# Substitutions in a minibinder designed against ClpS

The target was the ATP-dependent Clp protease adapter protein ClpS from a Deltaproteobacteria bacterium.

Target sequence: MQMASGGKKDNNRRDGERKEGIGVLEREKVNTKRPKLYRVILHNDDYTTQEFVTHVLVLFFHKSPTEAAHLMLQAHMTGIATIGVYTKDIAESKVNKVMDYARENEHPLLLSMEPDE

Starting binder sequence: MEELKREFREIIEILLRDGDPKDAEMYQLMIDFVNSEKFSIDDMIWLLMVAIMEAEKEDSEIAKEAKKKAEELLRKAEEERRRQ

Co-folded model of the target and the binder:
């Protein structure tokens, strides 16, 4: 069966069977290809009602009413609160959807996102 | 309004001392907020509703007492808001 031409012998016998280089490469790929995470930030303002902010936190971020109250108190007392941590695309989608929804309802609610260190 | 604030602080202090420790930061922020210049009757009503909801999750005599006090204060606060 030496009719199996095509260099199969060289590739498989030498490096394929040991695969130590491949194992290292796979760890390297995993380490370098981890998606970056972003935190979504609630900003305090004096004009958006507590009812609307609660509604947004429940509807778009799946917070309980007490979790929403906690975030709103943090934002009120310190200026900002972190709503949650997401991959970049998800954070962008949530920020854009919520800000569009707020503008449709005539609220100046501000969300932002930043890398989660 | 100052009498309502005193009653509010008393309720939240009970919850801070004897309530679920996971909520302690929230209750402390409520105390700080009630002491601020911007604290309104609408804020009190909102936070009383939050405290009642949280107390309903607990099956303790302290939570039942705090809930009862919060419900009584909520009625007073709603009455005060209507007069404004």
């Amino acid at each position: 069966m030496q009719m199996a031409s095509g260099g199969k012998k060289d590739n498989n016998r030498r490096d394929g069977e040991r695969k130590e280089g491949i194992g290292v490469l796979e760890r390297e790929k995993v380490n370098t290809k981890r998606p970056k995470l972003y935190r979504v930030i609630l900003h305090n303002d004096d004009y958006t009602t507590q009812e609307f902010v609660t509604h947004v936190l429940v509807l778009f971020f799946h917070k309980s009413p007490t979790e929403a109250a906690h975030l709103m108190l943090q934002a009120h007392m310190t200026g900002i609160a972190t709503i949650g941590v997401y991959t970049k695309d998800i954070a962008e989608s949530k920020v854009n959807k919520v800000m569009d929804y707020a503008r449709e309802n005539e609220h100046p609610l501000l969300l932002s996102m930043e890398p989660d260190e | 309004m100052e009498e309502l604030k005193r009653e509010f602080r008393e309720i939240i202090e009970i919850l801070l001392r004897d309530g679920d420790p996971k909520d302690a930061e929230m209750y402390q922020l409520m105390i700080d907020f009630v002491n601020s210049e911007k604290f309104s009757i609408d804020d009190m009503i909102w936070l009383l509703m939050v405290a009642i909801m949280e107390a309903e999750k607990e099956d303790s005599e302290i939570a039942k007492e705090a809930k009862k006090k919060a419900e009584e204060l909520l009625r007073k606060a709603e009455e005060e808001r209507r007069r404004q």

All structures and binding outcomes described here were computational predictions, not measurements.

## 1. Candidate F33L

F33L was predicted to impair binding relative to the starting design. In binder helix 2, F33 had rested against target L73 and H76, whereas the leucine variant could not be placed reliably on the target. The smaller, nonaromatic side chain may have covered this patch less well.

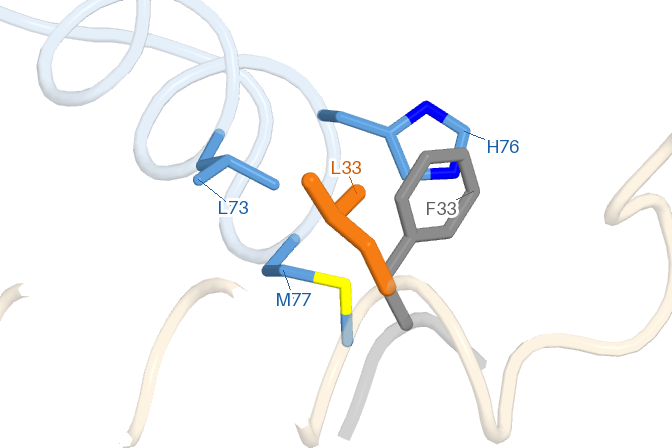
F33L overlaid on the earlier pose beside target L73, H76 and M77, with the old side chain in gray, the new one in orange and target residues in blue. In every panel, a dashed line is a polar contact in that particular model; the text counts only contacts that most of the models share.

## 2. Candidate E25Y

E25Y was predicted to impair binding severely. E25, in helix 2, had lain against target H70 and hydrogen-bonded to target Q74. No dependable binding arrangement emerged with tyrosine, whose bulky ring probably could not reproduce the carboxylate's polar interaction. The starting design remained the current lead.

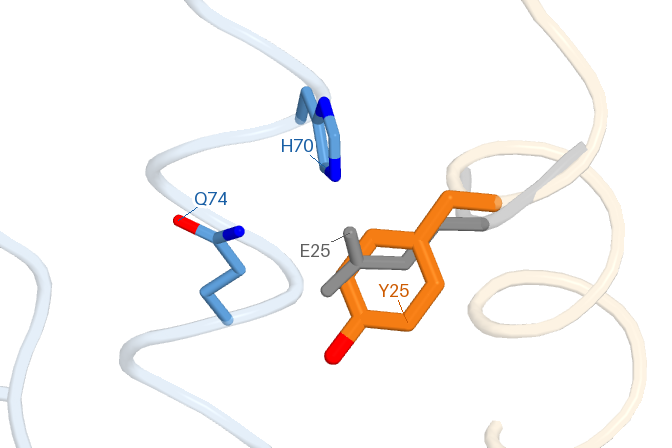
E25Y superimposed on the earlier pose, with target H70 and Q74.

## 3. Candidate S36K

S36K was predicted to improve binding, and this candidate became the current lead. The binder's loop serine had made no consistent target contact, but the longer lysine reached target H76. Binder M26 also gained contact with target A69 and L73, as did binder W46 with L73.

These gains apparently outweighed the loss of contacts from binder L29 to target Q74 and binder M30 to target L73, and of the salt bridge between binder K38 and target D46.

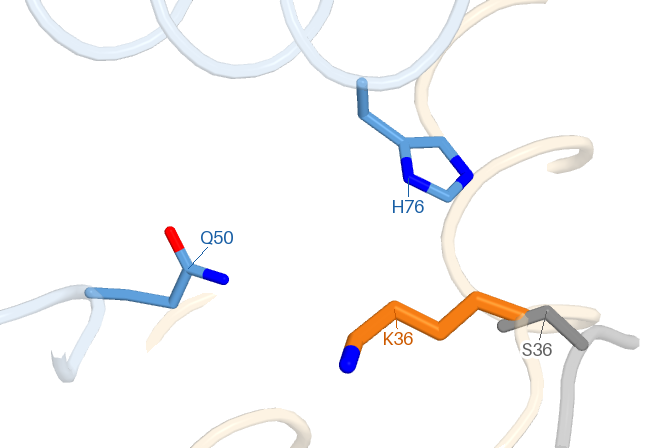
S36K with target Q50 and H76, the previous binder superimposed on the new pose.

## 4. Candidate F8L

For F8L, the prediction was a large impairment of binding. F8, in helix 1, had no persistent contact with the target, yet the variant's placement became uncertain. Interface contacts did not explain this, although the phenylalanine may have supported the binder's own fold.

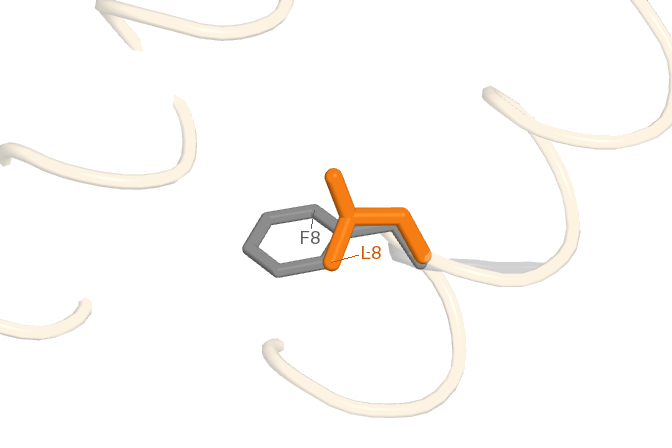
F8L overlaid on the earlier pose, with no target residue near enough to draw.

## 5. Candidate A55L

Binding was predicted to improve with A55L, which joined S36K in the current lead. Neither side chain at this helix 3 position consistently touched the target. Elsewhere, binder E25 gained contact with target H70, and binder E54 a hydrogen bond to target T66. Binder M26 gained target T66 but lost L73. The benefit was presumably indirect, perhaps from the larger hydrophobic residue adjusting how the binder's helices sat together.

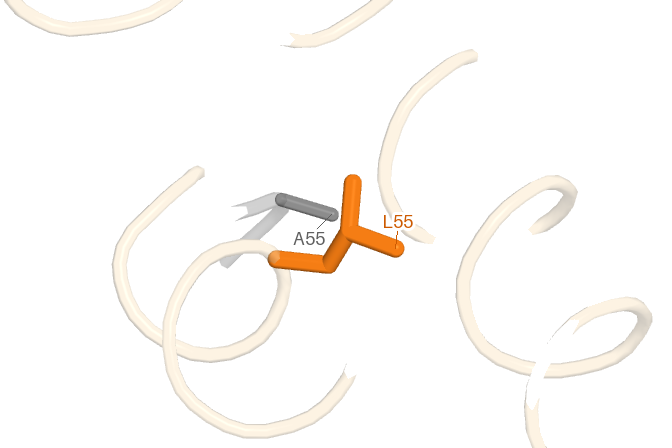
A55L, with no target residue within drawing range.

## 6. Candidate D23S

D23S was predicted to impair binding greatly. D23, in helix 2, had only grazed target T66, and the serine variant yielded no trustworthy pose. So marginal a contact hardly accounted for the effect. The aspartate's charge, or a role in stabilizing its helix, may have mattered instead.

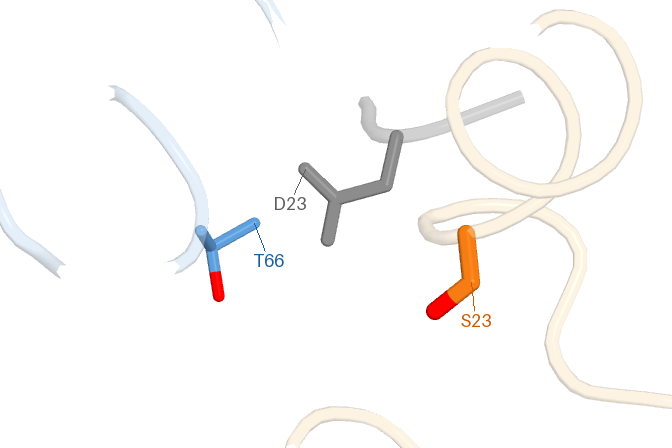
D23S laid over the earlier pose, near target T66.

## 7. Candidate V50L

With V50L, a marked impairment of binding was predicted. In helix 3, leucine contacted target A69 just as valine had, but binder E54 no longer packed against target T66. The space over A69 may have been too shallow to take a longer side chain without disturbing the next helical turn.

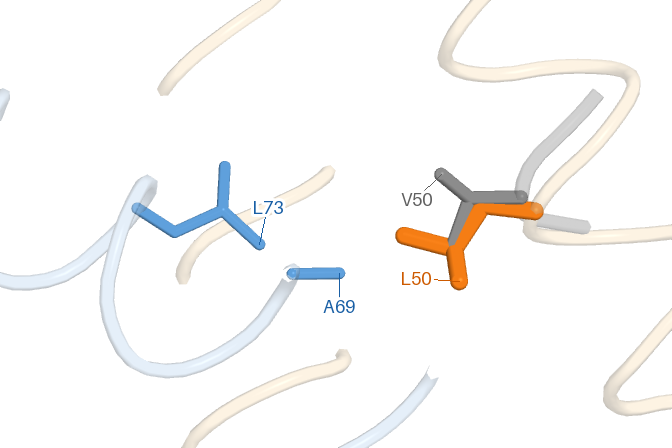
V50L beside target A69 and L73.

## 8. Candidate D43S

D43S was predicted to improve binding and was carried into the current lead alongside S36K and A55L. By this stage D43, in helix 3, only brushed target Q50, whereas serine formed a hydrogen bond with it. Binder W46 added contacts with target E51 and T54, and binder K36 with target M77. A small, neutral hydroxyl group may have let the helix settle closer, particularly near the acidic E51.

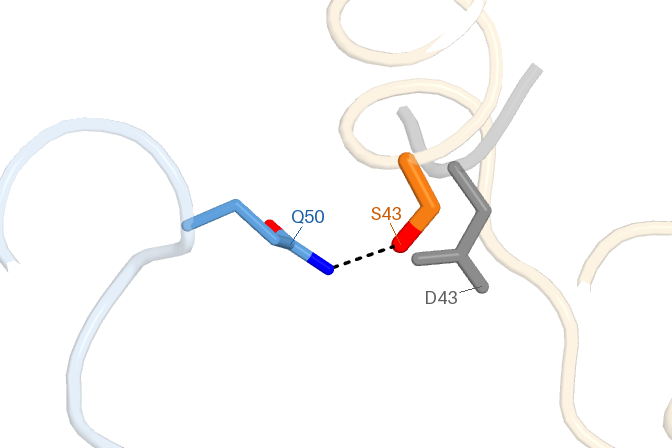
D43S next to target Q50.

## 9. Candidate E54G

Predicted binding was strongly impaired by E54G. The helix 3 glutamate had both packed against and hydrogen-bonded to target T66, and glycine kept neither interaction. Contacts from binder F33 to target M77 and binder W46 to target T54 also disappeared. Besides removing a polar anchor, glycine may have made the helix less stable.

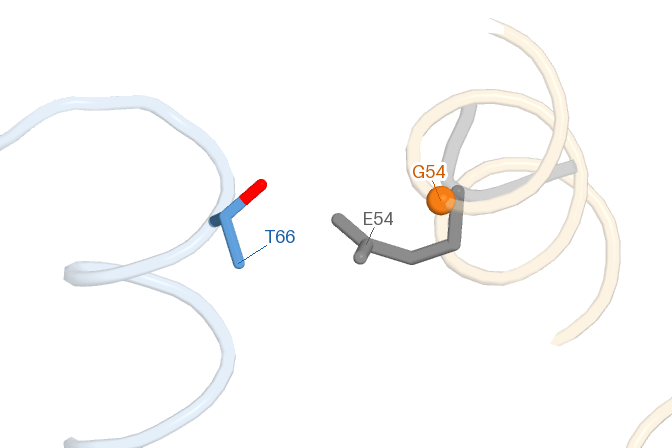
E54G next to target T66.

## 10. Candidate E25L

E25L was predicted to impair binding substantially. Binder E25 had contacted target H70 and hydrogen-bonded to Q74, while the leucine variant had no well-supported position on the target. Leucine is similar in size but cannot hydrogen-bond through its side chain, suggesting that bulk alone was insufficient here.

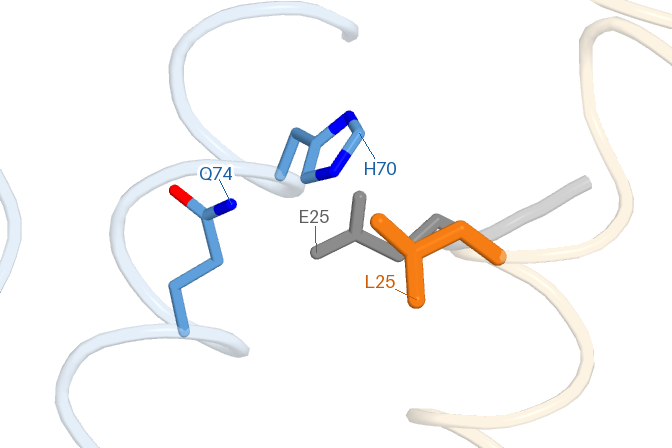
E25L with target H70 and Q74.

## 11. Candidate E25N

E25N was also predicted to impair binding, though less drastically. Binder N25 made only glancing contact with target H70 and lacked the hydrogen bond to Q74. Although polar, asparagine is shorter than glutamate and uncharged, so it probably preserved only part of the original fit.

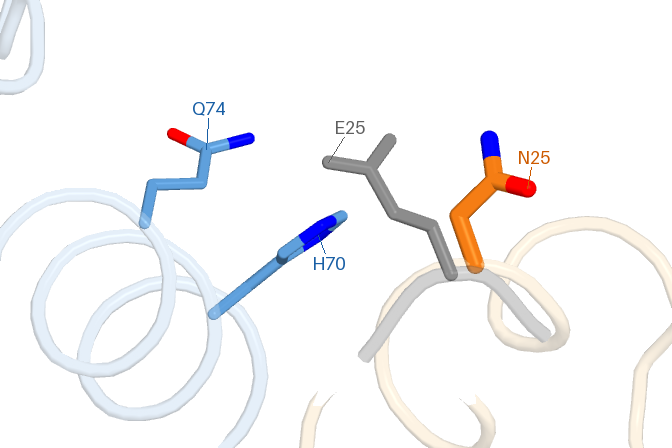
E25N shown against target H70 and Q74.

## 12. Candidate L47M

The prediction for L47M was a severe impairment of binding. L47, in helix 3, had only lightly touched target L73 in the current lead, and the methionine variant could not be docked with confidence. That slight contact explained little, but the branched leucine may have braced neighboring binder residues better than flexible methionine.

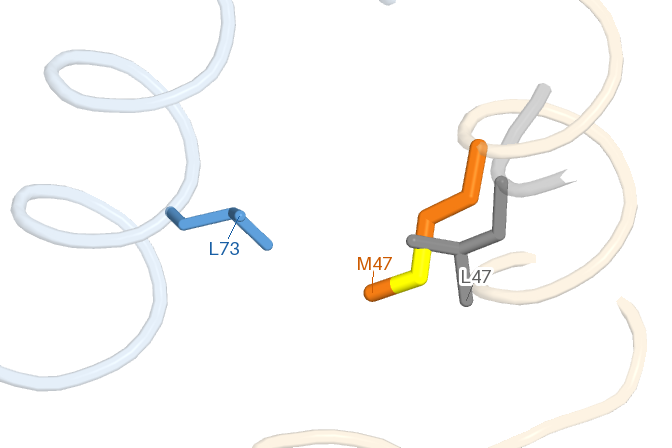
L47M near target L73.

## 13. Candidate L29I

L29I was predicted to impair binding sharply. From helix 2, L29 had packed against target L73, Q74 and M77, whereas isoleucine left the binding arrangement unresolved. Because the residues are isomers, shape was the likely cause: isoleucine branches closer to the backbone and may have fitted this surface poorly.

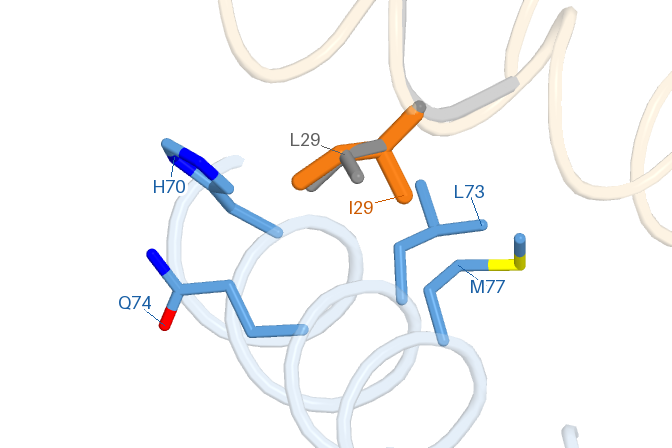
L29I overlaid on the earlier pose, with target H70, L73, Q74 and M77.

## 14. Candidate K57V

A large impairment of binding was predicted for K57V. In the current lead, K57 of helix 3 had hydrogen-bonded to target T66. Valine made no lasting target contact, and binder W46 lost target E51 and T54. The short, nonpolar side chain probably left this end of the helix less firmly attached.

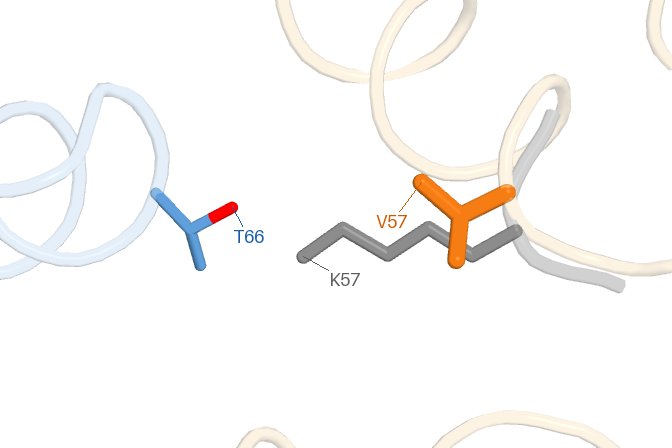
K57V near target T66.

## 15. Candidate E25K

E25K was predicted to impair binding heavily. Binder K25 still lay against target H70, but the hydrogen bond to Q74 was gone, as were contacts from binder M30 to target L73 and binder W46 to target T54. Together with the tyrosine, leucine and asparagine candidates, this suggested that the site favored both the reach and the carboxylate of glutamate.

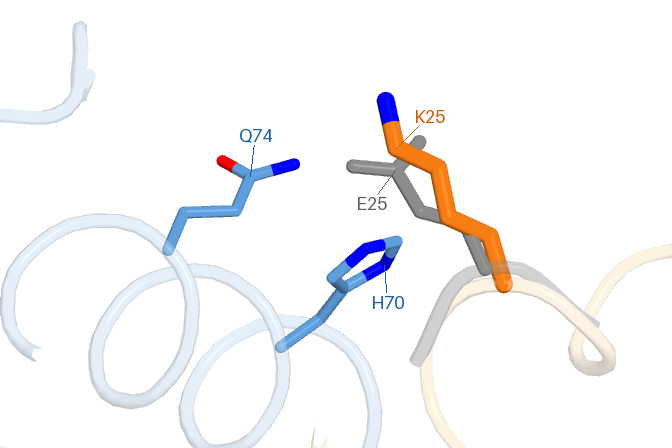
E25K alongside target H70 and Q74.

## 16. Candidate L29Y

L29Y was predicted to impair binding greatly. Binder Y29 kept leucine's contacts with target L73 and M77, lost Q74 and hydrogen-bonded to H76, and the binder shifted on the target. Binder M26 exchanged target T66 for L73 and M77, and binder W46 gained a hydrogen bond to the backbone of target A69. Binder E25, however, lost both target H70 and Q74. As with isoleucine, a departure from leucine's shape seemed to disrupt the fit, and the new hydrogen bonds did not compensate.

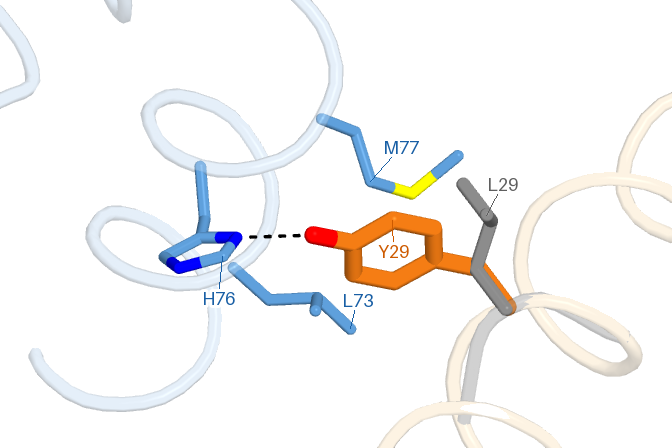
L29Y with target L73, H76 and M77, the previous binder superimposed on the new pose.

## Final design and target preferences

The best design overall carried S36K+A55L+D43S. It was predicted to bind far better than the starting design, with a confidently modelled interface.

Final binder sequence: MEELKREFREIIEILLRDGDPKDAEMYQLMIDFVNKEKFSIDSMIWLLMVAIMELEKEDSEIAKEAKKKAEELLRKAEEERRRQ

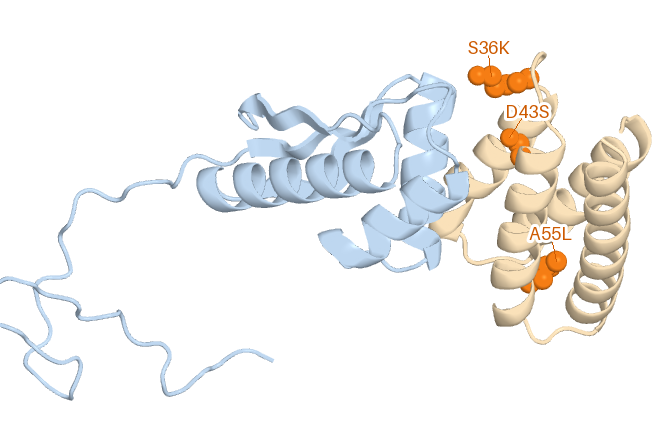
The final complex, with the target in pale blue, the binder in pale orange and side chains that differ from the start as orange spheres.

The predictions favored a closely fitted hydrophobic center over the target helix bearing A69, L73 and M77. Binder L29, M30, F33 and W46 converged on target L73, with W46 also reaching target Q50, E51, T54, A69 and M72. Binder M26 covered target T66, A69 and H70, binder V50 met A69, and binder M53 met P65. Leucine was preferred at binder position 29, an aromatic ring at 33 and compact valine at 50. Positions 26, 30, 46 and 53 were not varied, so their importance was inferred from contacts alone.

Around this center, the predictions favored specific polar side chains on the binder: glutamate at 25 for target H70 and Q74, serine at 43 for target Q50, and glutamate at 54 and lysine at 57 for target T66. Lysine at 36 extended the interface to target M77. Binder residues with little or no target contact also mattered, with F8, D23, L47 and L55 each preferred to the alternative tried.

The predictions disfavored removing the hydrogen bonds to target Q74 or T66, lengthening the side chain over target A69, and assuming that similar hydrophobic residues were interchangeable.